The target was a DUF1828 domain-containing protein from Lactobacillus amylovorus, possibly one domain of it: MKDNVINAVFDFTHRINDDGNYRVSFEFRADTKDIDISIATKQYRSVIDILIENHKVSAYMHGQGVVNGQQIASLIWLLNEVDLFVNKVDQMLDKEKR

The starting design was an 82-residue minibinder: MDFEEFIRELERIAKRFGINEFIIKPEFRDNGIILFIIRFRDPNRPGIFIFIFMDKDLENIVKRFEERLEKLAERVPPPPPP

Predicted complex (target, then binder):
Amino acid sequence: MKDNVINAVFDFTHRINDDGNYRVSFEFRADTKDIDISIATKQYRSVIDILIENHKVSAYMHGQGVVNGQQIASLIWLLNEVDLFVNKVDQMLDKEKR
Amino acid sequence: MDFEEFIRELERIAKRFGINEFIIKPEFRDNGIILFIIRFRDPNRPGIFIFIFMDKDLENIVKRFEERLEKLAERVPPPPPP
């Protein structure tokens, strides 16, 4: 199995979905190779968007308002997963530049 | 077939039919099913086309994608209204 950005995206989104607390999807544009990952609550309220474009990865977190302790624990888990994913993709993109 | 290989096969097939731009959106369903939505514009026809596949074998989706494009290519666009 080849390790590359698009496989990493698929694996990451599958992992977030398997957790069961979030709705996740991504779009891949074949011509530009751009990837847009969307993570939302079960009520379809945006939490995090991740963009992979122009050999860069960036993540944006939307405001969540007032949340309870279980929601905070789940969000902390998600932020850790996103951080690990972003760092992994960042390293992959740096390797492609070289 | 991993996902990167799947994308490359879809790109190869789409190019044969003159389709250079398409969007793939996998949509995860609650029962472990993945819905693959493929959206593209055909240069020979107006509008946006949407193909939807639900199969756990990515090779089957590639085959069905090709088959549907072949069928689409066989159809003559309707003439403009008089």

The site combined a target helix, bearing I6, N7, F10, T13, H14 and N17, with a strand running from R23 to R29 and nearby charged residues. The binder laid its first helix and first strand against this surface. All structures and effects reported here were computed, and none was measured.

The first variant, F3G + E21→P, was predicted to bind more weakly than the starting design. Binder F3, in the first helix, had rested against target I6, F10 and F26, while E21, in the first strand, lay near the like-charged target D31. The variant could not be placed reliably. Glycine removes a hydrophobic side chain and proline constrains a strand, so either might have been responsible.

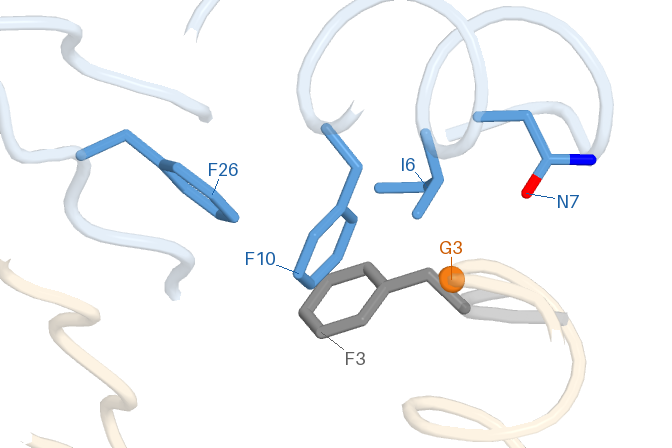
F3→G beside target I6, N7, F10 and F26, with the old side chain gray, the new orange and target residues blue, as in all close-ups. Only one of the repeated predictions is pictured each time, with dashes for its possible hydrogen bonds; the text counts only contacts that most of the models share.

I7→M + I34→E also seemed to hurt predicted binding. Helix residue I7 had touched target F28, and I34, in the second strand, target F10. No dependable complex emerged, perhaps because glutamate brought a charge to an aromatic surface.

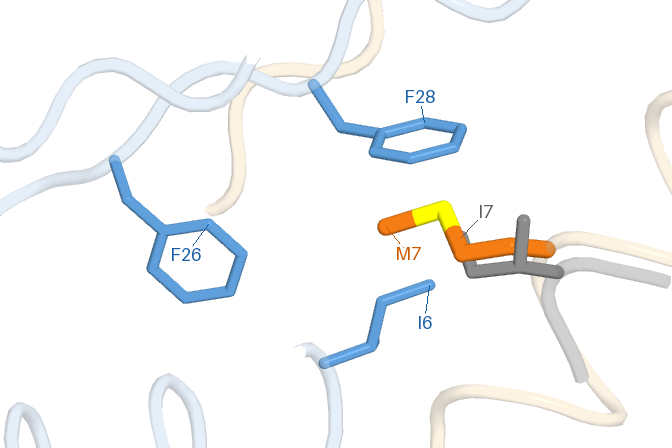
I7→M with target I6, F26 and F28.

F3→M + E4→Y compared favorably in the prediction and became the best design so far. Methionine kept the contacts with target I6, F10 and F26, tyrosine those with N4 and I6, and both retained backbone hydrogen bonds to N7. Elsewhere, binder D30 gained a salt bridge to target K42. The new side chains may have fitted the same surface better, but their contributions could not be separated.

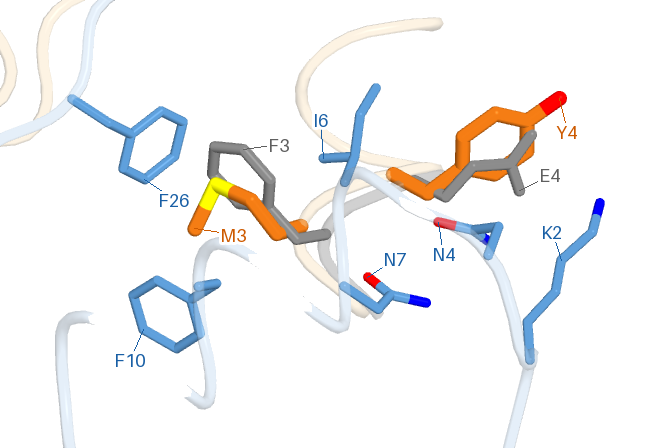
F3→M + E4→Y with target K2, N4, I6, N7, F10 and F26.

R8→W + I24→M + E27→T brought a predicted loss of affinity and was set aside. Binder position 8 made no stable contact before or after, and position 24 kept its backbone hydrogen bond to target F28. Threonine lost the contact of binder E27 with target S25, a possible contributor.

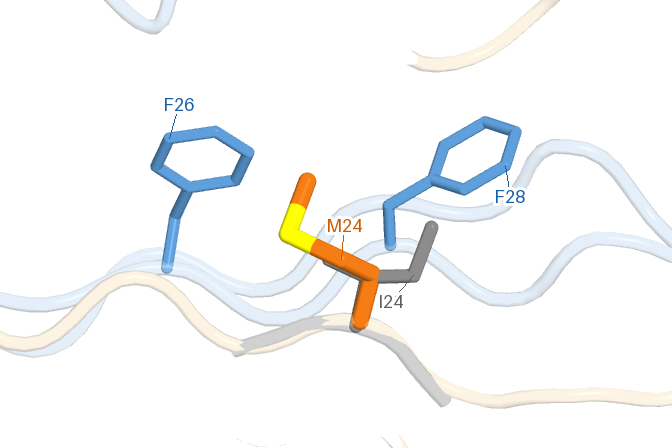
I24→M with target F26 and F28.

Modelled binding for I23→L + E27→L + F28→V was far weaker, with no credible arrangement of the chains. Along the binder strand, I23 had met target E27 and R29, and E27 had met S25. Binder F28 had contacted target F10, T13, H14, N17 and V24, a surface that valine was probably too small to cover.

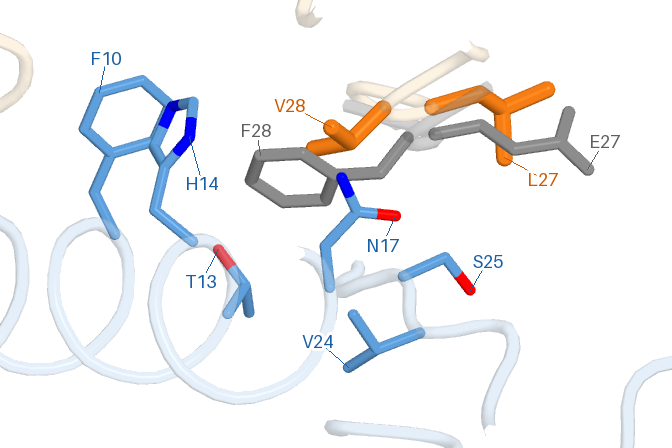
F28→V + E27→L with target F10, T13, H14, N17, V24 and S25.

N20→Y + R29→L appeared to weaken predicted binding. Binder loop position 20 only grazed target A30 and D31 with either side chain, and leucine lost the faint contact of strand residue R29 with target N17. The salt bridge from binder D30 to target K42 also disappeared, suggesting an indirect cost.

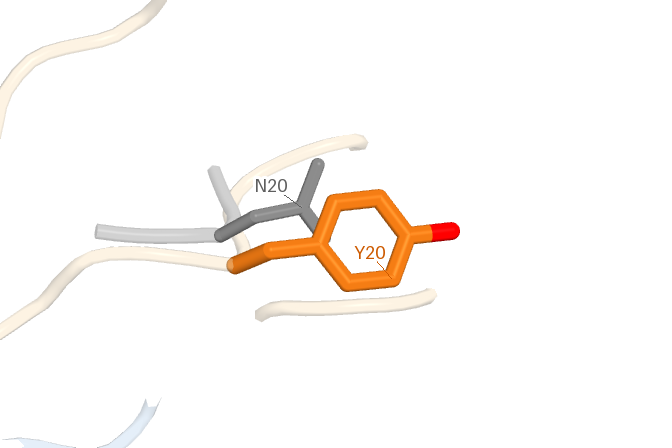
N20→Y, with no target residue near enough to be drawn.

K25→R + F28→M was computed to be worse than the best design so far. Arginine added a hydrogen bond to target S25 and a salt bridge to target E27. Methionine still reached target F10, T13, H14 and N17, but lost both the side-chain contact and the backbone hydrogen bond with V24. That loss may have outweighed the polar gains.

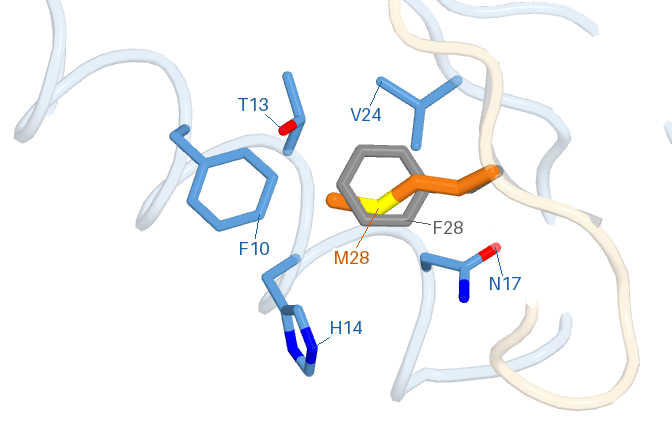
F28→M with target F10, T13, H14, N17 and V24.

For Y4→K + F28→E, the prediction indicated a large loss of affinity, and the binder's position became uncertain. Binder Y4 had lain against target N4 and I6, and binder F28 against the patch around F10 and V24. Both rings gave way to charged groups, which are costly to bury.

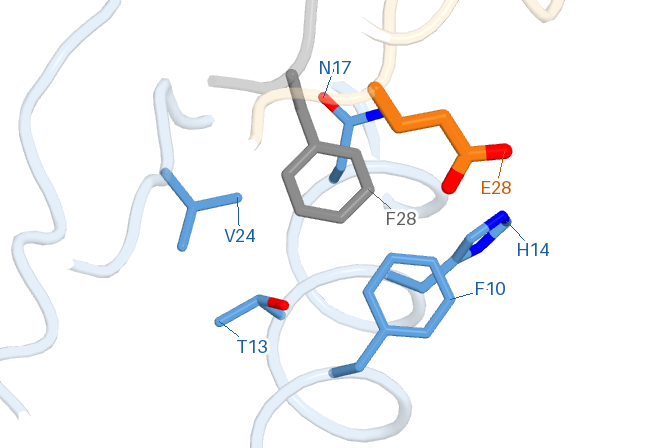
F28→E with target F10, T13, H14, N17 and V24, the variant superimposed on the earlier design's pose.

Binding of K25→S + E27→D was expected to be weaker. Binder K25 had lain against target E27, whereas serine merely brushed F26 and E27, and aspartate lost the contact with target S25. The shorter side chains seemed to lack reach, and relief of a like-charge approach between binder R39 and target R29 did not compensate.

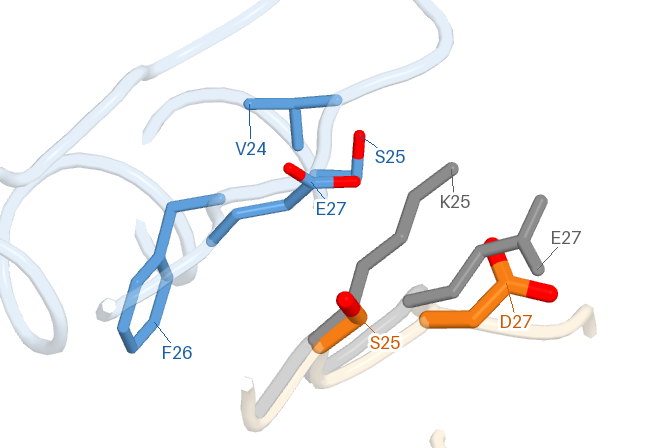
K25→S + E27→D with target V24, S25, F26 and E27.

M3→W + I24→M seemed to harm predicted binding severely and left no trustworthy pose. I24→M had earlier preserved both the pose and its backbone bond to target F28. Suspicion therefore fell on tryptophan, perhaps too bulky for the space among target I6, F10 and F26 that had accepted phenylalanine and methionine.

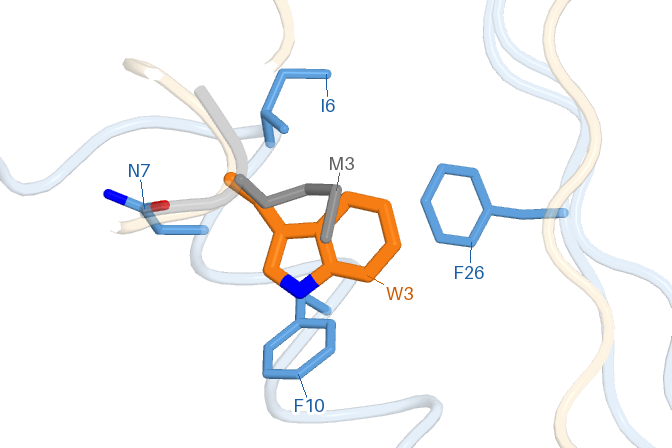
M3→W with target I6, N7, F10 and F26.

K25→D + E27→R came out far worse in the prediction, without a reliable complex. These edits reversed the binder charges facing target E27 and S25, respectively. Repulsion between the new aspartate and target E27 was a plausible cause.

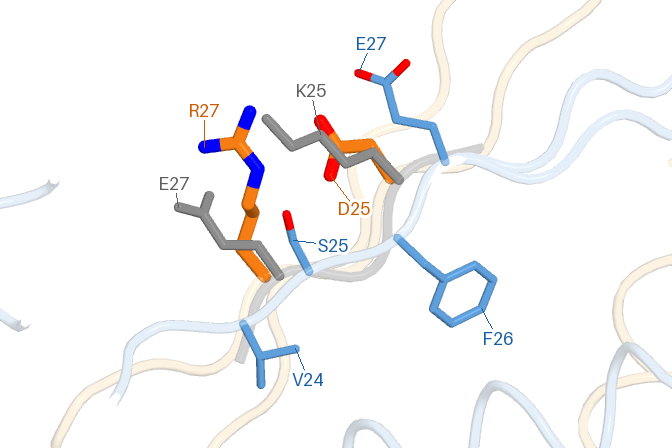
K25→D + E27→R with target V24, S25, F26 and E27.

D2→E + Y4→W + P26→I gave a large predicted gain in affinity and became the best design so far. In the binder's opening loop, E2 kept the hydrogen bond to target N7, while W4 lay against N7 in place of N4 and I6. Like proline, I26 contacted target F26 and shared a backbone hydrogen bond with it. Binder I34 lost touch with target F10. These contacts did not explain the size of the gain, although isoleucine generally suits a strand better than proline.

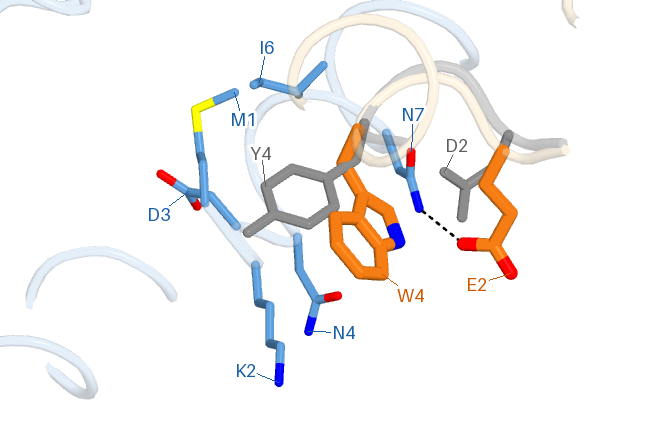
Y4→W + D2→E with target M1, K2, D3, N4, I6 and N7.

Predicted binding for E2→N + M3→R + E27→R was far weaker, and no convincing pose was found. Binder E2 had bonded to target N7, and binder E27 had touched S25. The likeliest difficulty was arginine at position 3, where methionine had met the hydrophobic target I6 and F10.

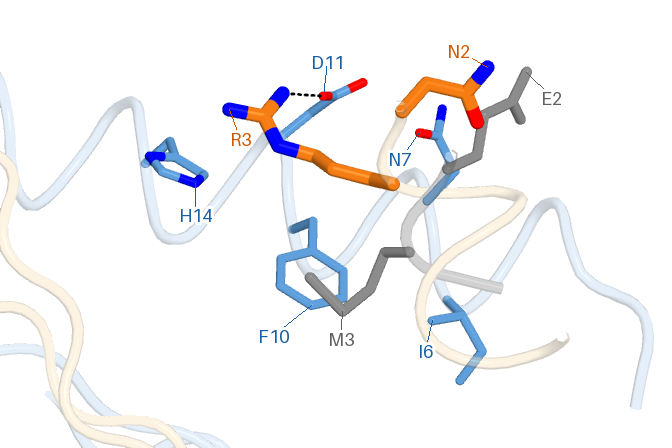
M3→R + E2→N with target I6, N7, F10, D11 and H14.

E11→Y + F28→Y seemed to damage modelled binding greatly. In the binder helix, Y11 exchanged a salt bridge to target K33 for contact with A30. Y28 gained a hydrogen bond to target T13 but left F10, and binder E2 and W4 lost their bonds to N7. The spread of these losses suggested that the binder had shifted.

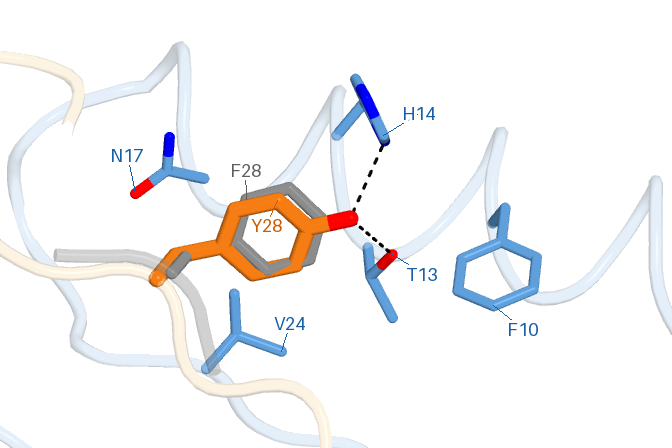
F28→Y with target F10, T13, H14, N17 and V24.

E2→D + I7→T + E27→R was computed to be about equivalent to the best design so far and was not retained. D2 still bonded to target N7, and R27 still touched S25. Threonine kept target F28 but lost I6, and binder W4 lost its side-chain contact with N7. In possible compensation, binder K25 formed a salt bridge with target E27, and I34 regained F10. E27→R alone was thus unlikely to explain the earlier losses.

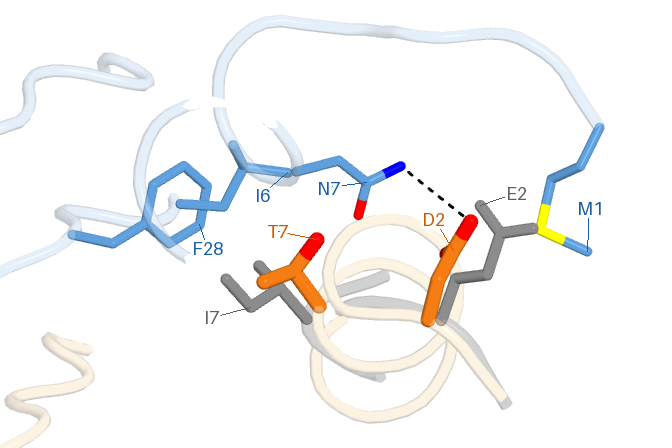
I7→T + E2→D with target M1, I6, N7 and F28.

I7→F + I26→V produced a predicted gain in affinity and was kept. Phenylalanine reached target F26 as well as I6 and F28. Valine retained its contact and backbone bond with target F26 and added F10, which binder I34 also touched again. Together, the edits appeared to fill the hydrophobic center more completely.

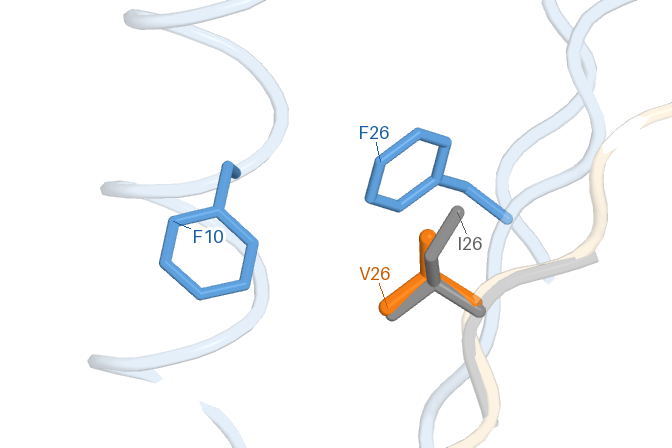
I26→V with target F10 and F26.

This variant was the best overall, carrying D2→E, F3→M, E4→W, I7→F and P26→V. Its interface was modelled with confidence, and its predicted binding far exceeded that of the start: MEMWEFFRELERIAKRFGINEFIIKVEFRDNGIILFIIRFRDPNRPGIFIFIFMDKDLENIVKRFEERLEKLAERVPPPPPP

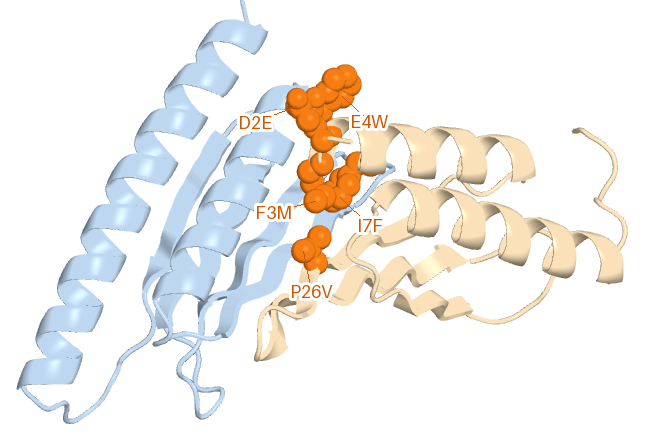
The final complex, with the target pale blue, the binder pale orange and side chains differing from the start as orange spheres.

The predictions favored a binder that paired with the target strand, through backbone bonds from binder 22, 24, 26 and 28 to target A30, F28, F26 and V24, while covering target I6, F10, F26 and F28 with hydrophobic side chains. The preferred set was methionine at binder position 3, phenylalanine at 7, valine at 26 and isoleucine at 34. Phenylalanine at 28 reached the patch around target T13, H14 and V24, and every variant replacing it fared worse. Near target N7, an acidic residue at 2 and an aromatic one at 4 were favored. At the rim, binder R8 paired with target D3, E11 with K33, D30 with R23 and K42, and R39 with E27, which binder K25 also touched.

Because edits came in groups, these preferences remained inferences. The predictions argued against charge at binder positions 3, 28 and 34, glycine or tryptophan at 3, short or acidic side chains at 25, and new polar bonds obtained at the expense of hydrophobic contact or strand pairing.